The surface this nanobody covered was a mostly helical patch of an RNA polymerase sigma-70 region 2 domain-containing protein from Spirochaetota, where aromatic and aliphatic side chains lay beside polar and charged ones. All structures and binding outcomes here were computed, and none was measured.

Target sequence: METSVMFILMAIIGWSNDDFEKLKNGDTAMLEKLYIDYKSNIFRFIFLKTRGNKELAEDIFSETFHSALSSVGTLKNNTNIRSWLIKIAHRRYIDFVRKNIRDEKINNMLIMTHTEYQEDTSPGIVIEQEKELAFNCAMENLKDMYKQVLTLKYIEKKSVLEISTIIMKNERETEGLLYRARNTLKKEIKSIMER

Starting nanobody: QVQLVESGGGLVQAEGSLRLSCLVSGDPFFVFSIGWYRQAPGKQREFVARIILDIKISYADSVRGRFTISKDNSKKTLYLQMGSLQPEDTAVYYCRLAPLGDYWGQGTQVTVSS

Here is the predicted structure of the unmutated complex.
Amino acid sequence: METSVMFILMAIIGWSNDDFEKLKNGDTAMLEKLYIDYKSNIFRFIFLKTRGNKELAEDIFSETFHSALSSVGTLKNNTNIRSWLIKIAHRRYIDFVRKNIRDEKINNMLIMTHTEYQEDTSPGIVIEQEKELAFNCAMENLKDMYKQVLTLKYIEKKSVLEISTIIMKNERETEGLLYRARNTLKKEIKSIMER
Amino acid sequence: QVQLVESGGGLVQAEGSLRLSCLVSGDPFFVFSIGWYRQAPGKQREFVARIILDIKISYADSVRGRFTISKDNSKKTLYLQMGSLQPEDTAVYYCRLAPLGDYWGQGTQVTVSS
């Protein structure tokens, strides 16, 4: 399964429409979930962007999550949370660069060493690999019908009507299968991660 | 190193009050969430109260109106004022801090007698 499709499916099964509505309304459990799910990934992005300048990365990280808190009300149900947080972080980074262009020390560092993104094995990357392994294992454990409807919906991007025609069921039955498939995948991933 | 030390637990009569403290030592650069959880014997750890970014406070339904979370940044201390205590509030209470890491205290026992 493609890595990008895995992230889309994990985002969908990890964040229900109800979870999104709660998050948009400032529910503190969902705010904490947002932070826990994304903190390591976002910090790694910022740390690499700042070329390992830990103090600058920490400042941008803090501003990123303050900005996220104040703007959660603008989220749409189909928002890719990771991309949204990356956009905020990038904006905070640009703001710091502009603010500190007169700071000769910081400016020289930023000009001299714009490092391209490099793979590393930070704790955030290790956690992502564990999630990827659990996702792949859970998908392999699903019934063929569950794998099929998830693939048609999220990989091939078929409508519920199109899926219902392919699997020879009505739309209500198809929605039920999608619901059960998503929930079963979520339970399998949770079970594997908790071992 | 970031460390959390809870204190203020003990034995109290029903309808009594206790104030729990959690001293944060070390130097976390950013704290998104700080709060209290509890675990009764044979049960899973459950949420009690939390503060998000010094802005949003929330409580579990079972403690709303009876417990108050607060903090004193100058003392690096989180508090849980517990009033109208009932036997079902008996548990080990844990302080949790969510900077980039995720830190828990060792817990403090609260026992509410009938």
């Amino acid at each position: 399964m493609e890595t990008s499709v895995m992230f889309i499916l994990m985002a969908i099964i990890g964040w229900s429409n109800d979870d999104f509505e709660k998050l948009k309304n400032g529910d503190t459990a969902m705010l904490e979930k947002l932070y826990i799910d994304y903190k390591s990934n976002i910090f790694r992005f910022i740390f690499l962007k700042t070329r390992g300048n830990k103090e600058l990365a920490e400042d941008i990280f803090s501003e990123t999550f303050h900005s996220a808190l104040s703007s959660v009300g603008t989220l749409k149900n189909n928002t890719n949370i990771r991309s949204w947080l990356i956009k905020i972080a990038h904006r905070r980074y640009i703001d710091f660069v502009r603010k500190n262009i007169r700071d000769e020390k910081i400016n020289n560092m930023l000009i001299m060493t714009h490092t391209e993104y490099q793979e590393d094995t930070s704790p955030g990357i290790v956690i992502e690999q564990e999630k990827e392994l659990a996702f792949n294992c859970a998908m392999e454990n699903l019934k063929d019908m569950y794998k099929q409807v998830l693939t048609l919906k999220y990989i091939e991007k078929k409508s519920v009507l199109e899926i219902s025609t392919i699997i020879m069921k009505n739309e209500r039955e198809t929605e039920g299968l999608l619901y059960r498939a998503r929930n079963t995948l979520k339970k399998e991933i949770k079970s594997i991660m908790e071992r | 190193q970031v460390q959390l030390v809870e204190s203020g637990g003990g034995l109290v009569q029903a309808e009594g009050s206790l104030r729990l403290s959690c001293l944060v030592s070390g130097d976390p650069f950013f704290v998104f969430s700080i709060g209290w959880y509890r675990q009764a014997p044979g049960k899973q750890r459950e949420f009690v109260a939390r503060i998000i970014l010094d802005i949003k406070i929330s409580y579990a339904d079972s403690v709303r109106g009876r417990f108050t979370i607060s903090k004193d940044n100058s003392k690096k201390t989180l508090y849980l004022q517990m009033g109208s205590l009932q036997p079902e509030d008996t548990a080990v209470y844990y302080c949790r801090l969510a900077p980039l890491g995720d830190y828990w205290g060792q817990g403090t026992q609260v026992t509410v007698s009938s």

Numbering runs sequentially along each chain, not by an antibody scheme. At the start, the binder's CDR1 phenylalanines lay against a patch including target Tyr35, Phe61 and Phe65. CDR2 spanned target Thr28, Glu32 and Leu69, while CDR3 reached Glu32, Tyr35, Lys39, Phe43 and Phe61. Mutations always refer to the binder.

## Design 1

Ile55→Arg and Lys56→Leu in CDR2, with Leu100→Phe in CDR3, were predicted to be beneficial. Arg55 kept the contact with target Leu69 and added hydrogen bonds to Ser70 and the His66 backbone. Leu56 moved from target Gly26, Thr28 and Leu31 to Leu69. Phe100 retained the leucine's contacts with target Lys39, Phe43 and Phe61, now setting a ring among rings.

Hydrogen bonds from binder Tyr37 to target Glu32 and binder Gly101 to target Lys39 disappeared, apparently an affordable cost. All three mutations entered the working design.

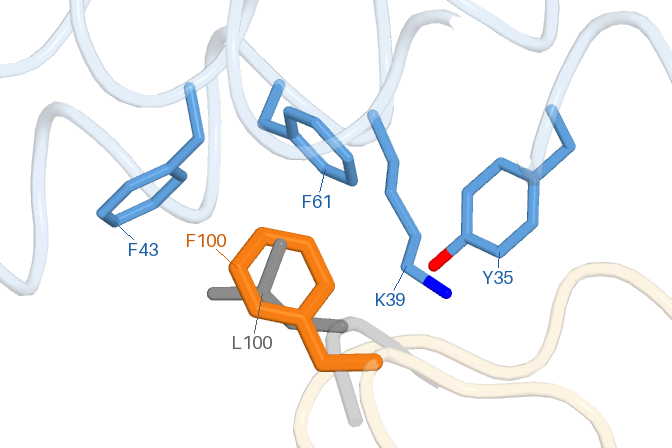
Leu100→Phe, with the old side chain gray, the new one orange, and target Tyr35, Lys39, Phe43 and Phe61 blue. Only one of the repeated predictions is pictured each time, with dashes for its possible hydrogen bonds; the text goes by what most predictions agree on, which may be fewer bonds.

## Design 2

With Phe29→Val, Ile52→Val and Arg96→Met, one in each CDR, predicted affinity fell sharply. Val29 still touched target Glu58 but no longer Phe61, and Val52 stayed on Thr28. Uncharged Met96 could not replace the arginine's salt bridge to target Glu32, a plausible but unisolated cause. Binder Phe30, Ser33 and Arg55 also lost contacts.

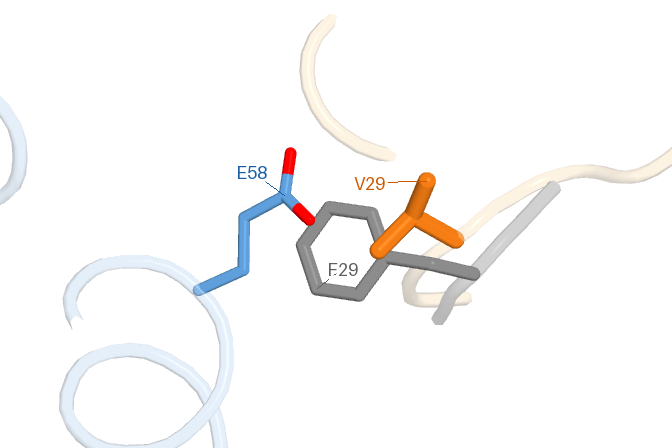
Phe29→Val near target Glu58, with the old binder superimposed on the new pose.

## Design 3

Phe30→Tyr in CDR1, with Ile52→Leu and Leu53→Asn in CDR2, ranked far worse. No reliable complex emerged, leaving only the old contacts to reason from. Phe30 had rested against target Tyr35, Phe61, Ser62 and Phe65, Ile52 against Thr28, and Leu53 against His66 and Leu69. Polar groups at 30 and 53 may have been costly to bury.

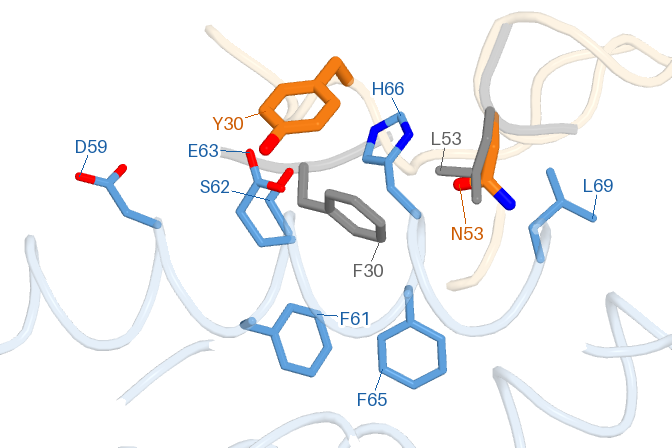
Phe30→Tyr and Leu53→Asn overlaid on the earlier pose, near target Phe61, Phe65, His66 and Leu69.

## Design 4

Ile52→Val alone was predicted to be neutral. The shorter CDR2 side chain kept target Thr28 and added Leu31, while binder Phe32 picked up target Glu32. The mutation was not kept, but its tolerance suggested that the loss in design 2 involved the other mutations.

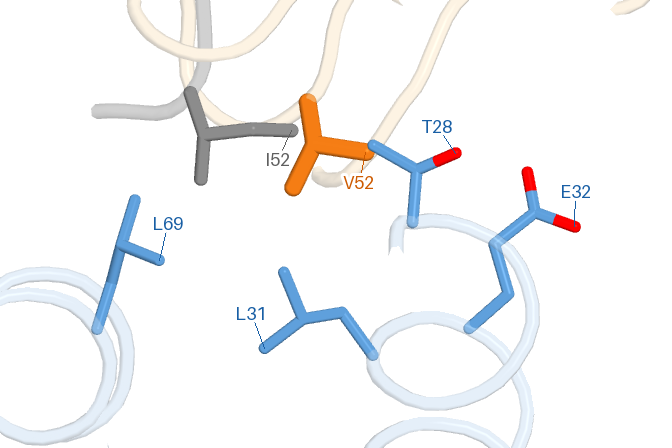
Ile52→Val among target Thr28, Leu31, Glu32 and Leu69.

## Design 5

Ser33→Lys in CDR1, with Ile52→Thr and Leu53→His in CDR2, gave a large predicted loss, and the binder could not be placed with confidence. Ser33 had hydrogen-bonded to target Glu32. Lysine offered a complementary charge, but may have crowded a site already served by binder Arg50 and Arg96. The CDR2 mutations also made hydrophobic contact residues more polar.

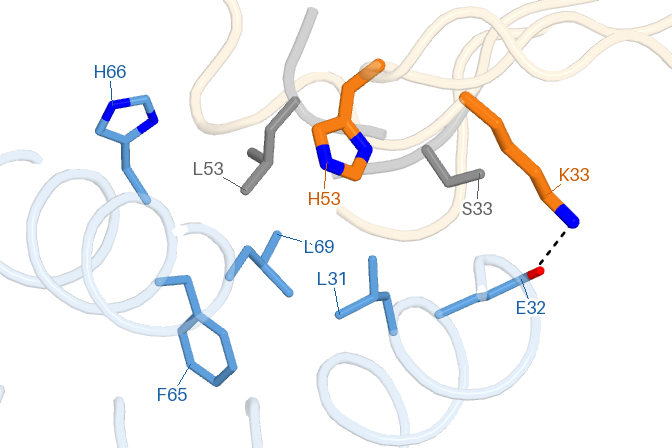
Leu53→His and Ser33→Lys with target Leu31, Glu32, Phe65, His66 and Leu69.

## Design 6

Phe29→Leu in CDR1, plus Arg50→Phe and Leu53→Thr in CDR2, was computed to be strongly unfavorable. Arg50 had formed a hydrogen bond to target Thr28 and a salt bridge to Glu32, neither of which a phenyl ring can supply. That probably mattered, though there was no dependable pose to inspect and the other positions also lost bulk.

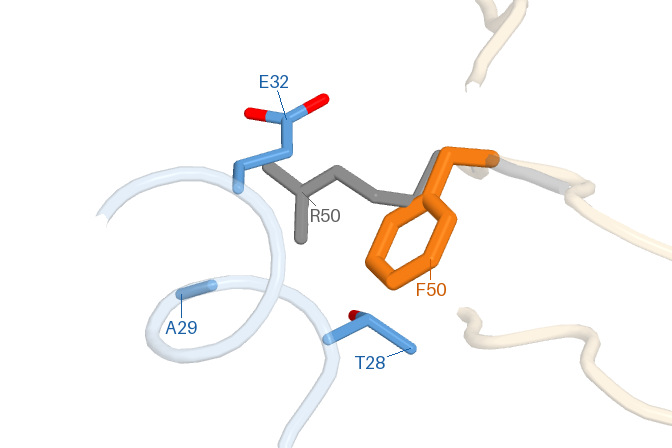
Arg50→Phe placed on the earlier pose beside target Thr28, Ala29 and Glu32.

## Design 7

Combining Phe29→Trp in CDR1 with Leu56→Met and Ser58→Lys in CDR2 ranked far worse. The original residues had touched target Glu58 and Phe61, Leu69, and Thr28, respectively. Larger or longer replacements might have fitted poorly, but the pose was too uncertain to show a cause.

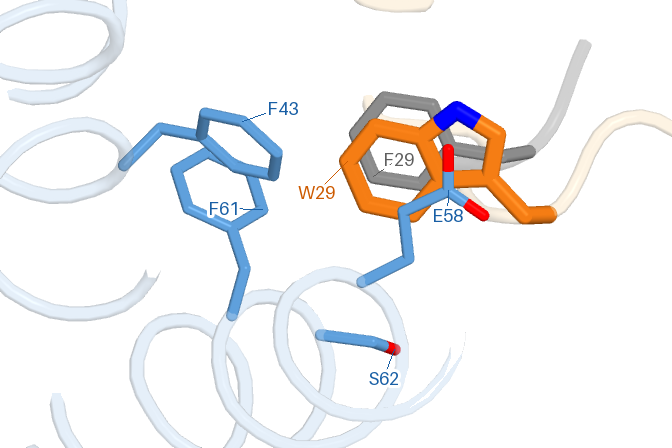
Phe29→Trp with target Phe43, Glu58, Phe61 and Ser62.

## Design 8

Phe29→Leu, Phe30→Ala and Phe32→Tyr, all in CDR1, were predicted to be highly deleterious, and no convincing binding mode remained. Alanine removed the ring that had met target Tyr35, Phe61 and Phe65, while tyrosine added a hydroxyl where Phe32 had met Leu31, Tyr35 and Phe65. Either could have disrupted the aromatic cluster.

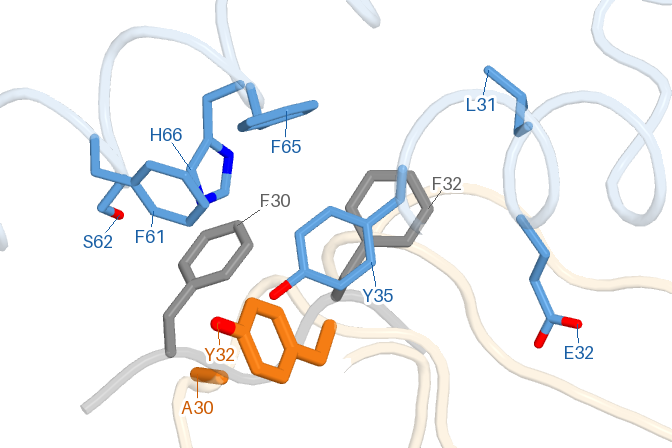
Phe32→Tyr and Phe30→Ala superimposed on the earlier pose, near target Leu31, Tyr35, Phe61 and Phe65.

## Design 9

After Phe29→Leu, Leu53→Phe and Ala98→Arg, predicted affinity fell steeply. Ala98 in CDR3 had only grazed target Tyr35. A long, charged arginine may have been hard to accommodate there, as may a ring at 53 against target His66 and Leu69. Without a trustworthy pose, both remained guesses.

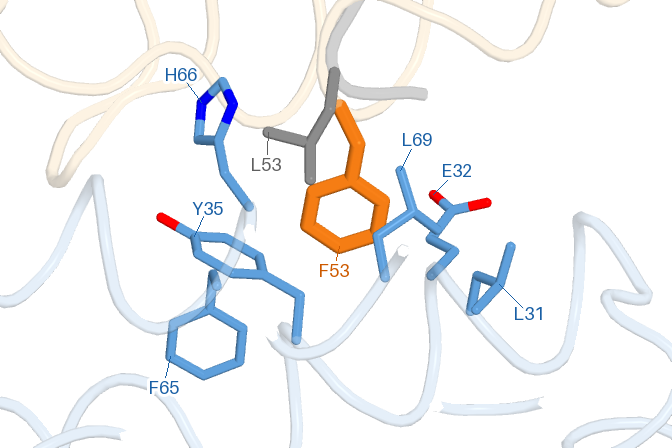
Leu53→Phe with target residues including Phe65, His66 and Leu69.

## Design 10

Phe32→Met in CDR1, with Ala98→Tyr and Pro99→Phe in CDR3, produced a large predicted loss and no settled pose. The mutations removed a ring seated against target Leu31, Tyr35 and Phe65, and added rings at positions that had made little contact. Lost packing and new crowding were both plausible.

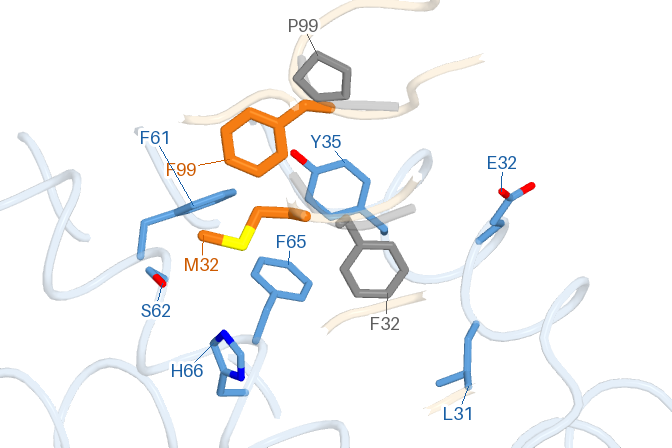
Phe32→Met and Pro99→Phe overlaid on the earlier pose, with target Leu31, Tyr35, Phe61 and Phe65.

## Design 11

Ser58→Gly in CDR2 left predicted affinity about unchanged and was not adopted. Glycine gave up the hydrogen bond and nearly all contact with target Thr28. That bond apparently contributed little, perhaps because water could replace it.

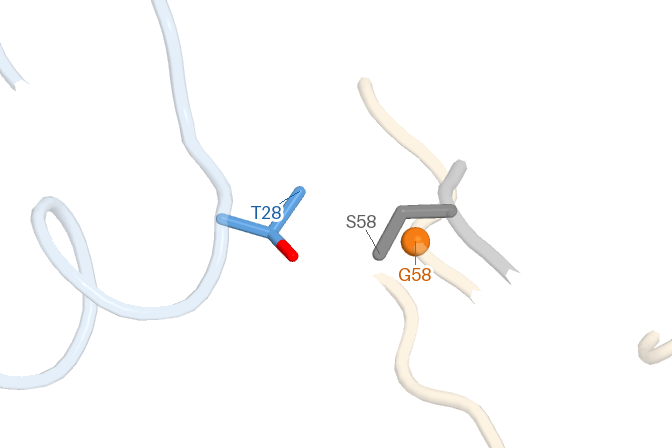
Ser58→Gly beside target Thr28.

## Design 12

Arg55→Asn in CDR2 ranked worse. Asparagine still touched target Leu69 but lost the hydrogen bonds to Ser70 and the His66 backbone. It can donate such bonds, so the likely problem was reach: arginine's long chain could lie along Leu69 and still deliver a polar tip to those partners.

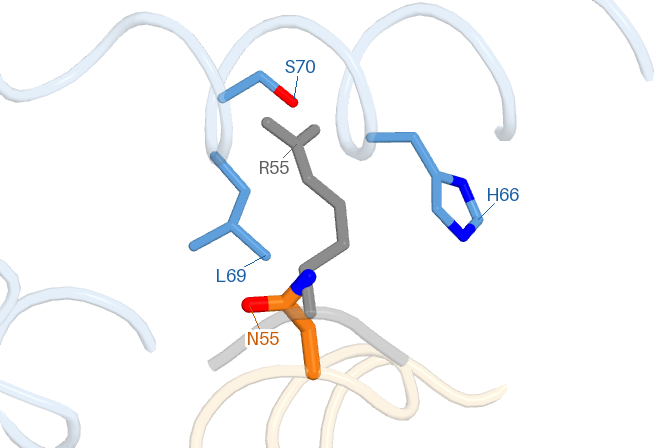
Arg55→Asn with target His66, Leu69 and Ser70.

## Design 13

Phe30→Ile, Arg55→Glu and Ser58→Pro were computed to be very unfavorable, with no credible complex. Isoleucine lacked the flat ring that had faced the target's aromatic patch, glutamate could not donate arginine's hydrogen bonds, and proline may have distorted CDR2. Their effects could not be separated.

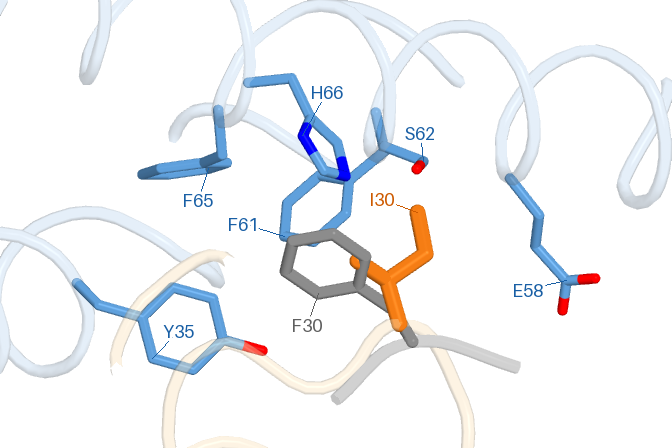
Phe30→Ile placed on the earlier pose among target Tyr35, Phe61, Ser62 and Phe65.

## Design 14

Phe29→Tyr and Phe32→Ile in CDR1, with Leu56→Phe in CDR2, ranked far worse and left the binder's placement uncertain. Branched isoleucine may have fitted target Leu31, Tyr35 and Phe65 less well than a ring, although added bulk at 29 or 56 could also have contributed.

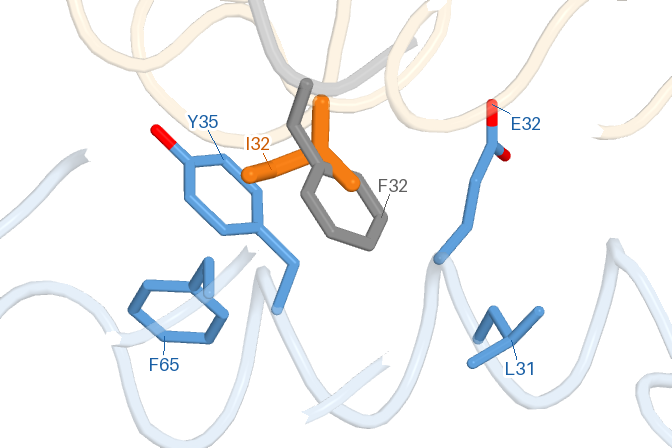
Phe32→Ile superimposed on the earlier pose beside target Leu31, Glu32, Tyr35 and Phe65.

## Design 15

Phe30→Tyr, Leu53→Lys and Phe100→Tyr, one per CDR, were predicted to be strongly deleterious. Both phenylalanines had touched target Phe61, and Leu53 had touched Leu69. Hydroxyls and charges are expensive to bury without partners, a reasonable explanation that the unreliable pose could not confirm.

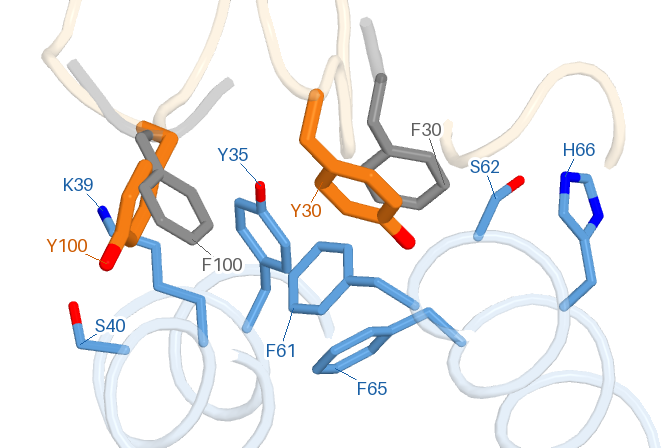
Phe100→Tyr and Phe30→Tyr overlaid on the earlier pose, near target Tyr35, Lys39, Phe61 and Phe65.

## Design 16

Pro99→Ser in CDR3 brought a predicted gain and joined the working design. Proline had only brushed target Tyr35 and Lys39, whereas Ser99 made a backbone hydrogen bond to Tyr35. Pro99 had made such a bond in the starting design, so the more flexible serine may have let the loop recover it. Binder Phe32 also gained contact with target Glu32, while binder Phe30 and Phe100 lost packing against target Phe65 and Lys39, respectively.

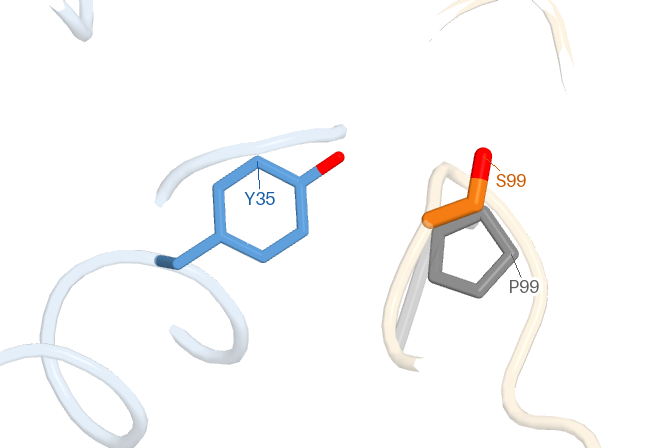
Pro99→Ser beside target Tyr35.

## Design 17

With Arg50→Asn, Ile52→Gln and Ser58→Tyr in CDR2, predicted affinity fell heavily. Asn50 made no lasting contact, forfeiting the salt bridge to target Glu32 and the hydrogen bond to Thr28. Gln52 only skimmed the surface, and Tyr58 touched Thr28 without a hydrogen bond. Binder Ser33 also lost target Glu32, and binder Phe32 lost target Phe65. The unravelling of this polar network was the likeliest cause.

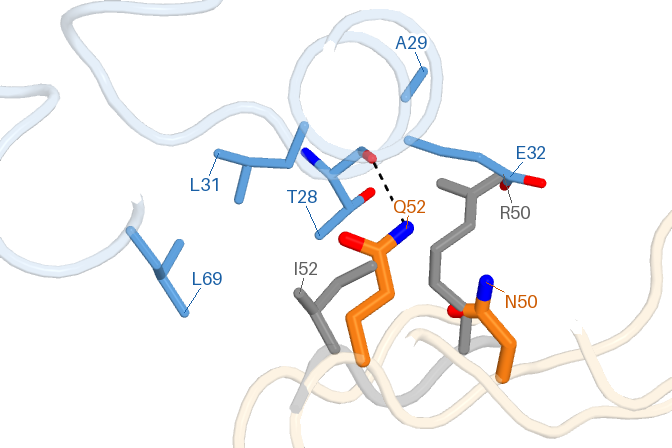
Arg50→Asn and Ile52→Gln with target Thr28, Ala29, Leu31, Glu32 and Leu69.

## Design 18

Phe29→Gly, Ile52→Val and Ala98→Leu were computed to be favorable, and all were kept. Gly29 gave up target Glu58 and Phe61, while Val52 again touched Thr28 and Leu31. Leu98 packed against target Glu32, Tyr35 and Ile36, where alanine had scarcely reached. Binder Leu56 gained target Gly26, and binder Phe100 regained its packing against target Lys39.

Since Val52 alone had been neutral, Leu98 filling unused space was an attractive explanation, but a more flexible CDR1 could also have helped.

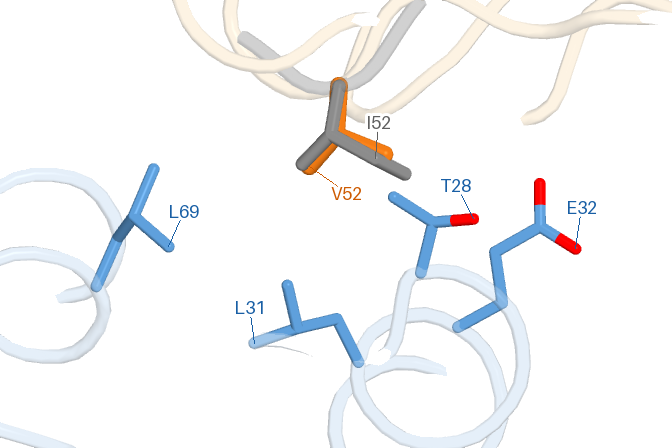
Ile52→Val with target Thr28, Leu31, Glu32 and Leu69.

## What the predictions favored

Design 18 was the best overall, ranking far better than the start with a confidently predicted interface. It carried Phe29→Gly, Ile52→Val, Ile55→Arg, Lys56→Leu, Ala98→Leu, Pro99→Ser and Leu100→Phe.

Final nanobody: QVQLVESGGGLVQAEGSLRLSCLVSGDPGFVFSIGWYRQAPGKQREFVARIVLDRLISYADSVRGRFTISKDNSKKTLYLQMGSLQPEDTAVYYCRLLSFGDYWGQGTQVTVSS

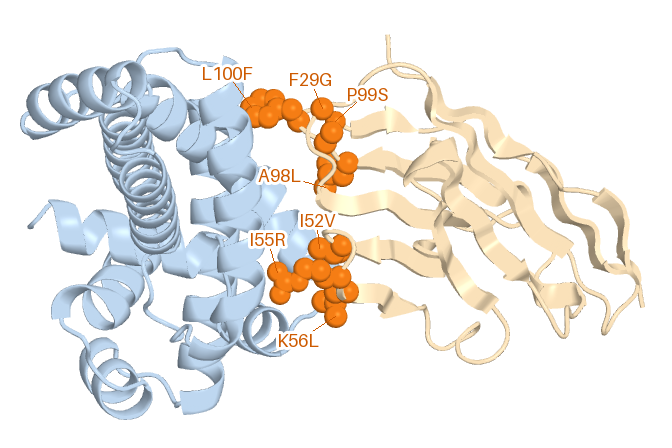
The final complex, with the target pale blue, the binder pale orange and side chains that differ from the start as orange spheres.

The predictions favored a hydrophobic center: phenylalanines at binder 30, 32 and 100 against the patch formed by target Tyr35, Phe43, Phe61 and Phe65, leucines at 53 and 56 against target Leu69, and another at 98 against target Tyr35 and Ile36. Around it, they favored binder Arg50, Arg96 and small Ser33 engaging target Glu32, a long hydrogen-bond donor at 55, and serine over proline at 99. Binder position 52 accepted isoleucine or valine, 58 tolerated glycine, and the best design needed no side chain at 29.

Shortening Arg55 to asparagine was disfavored on its own. The other things to avoid were inferred from combined mutations and were less certain: removing the rings at binder 30 or 32, adding polar groups to the hydrophobic center, and stripping the arginines from around target Glu32.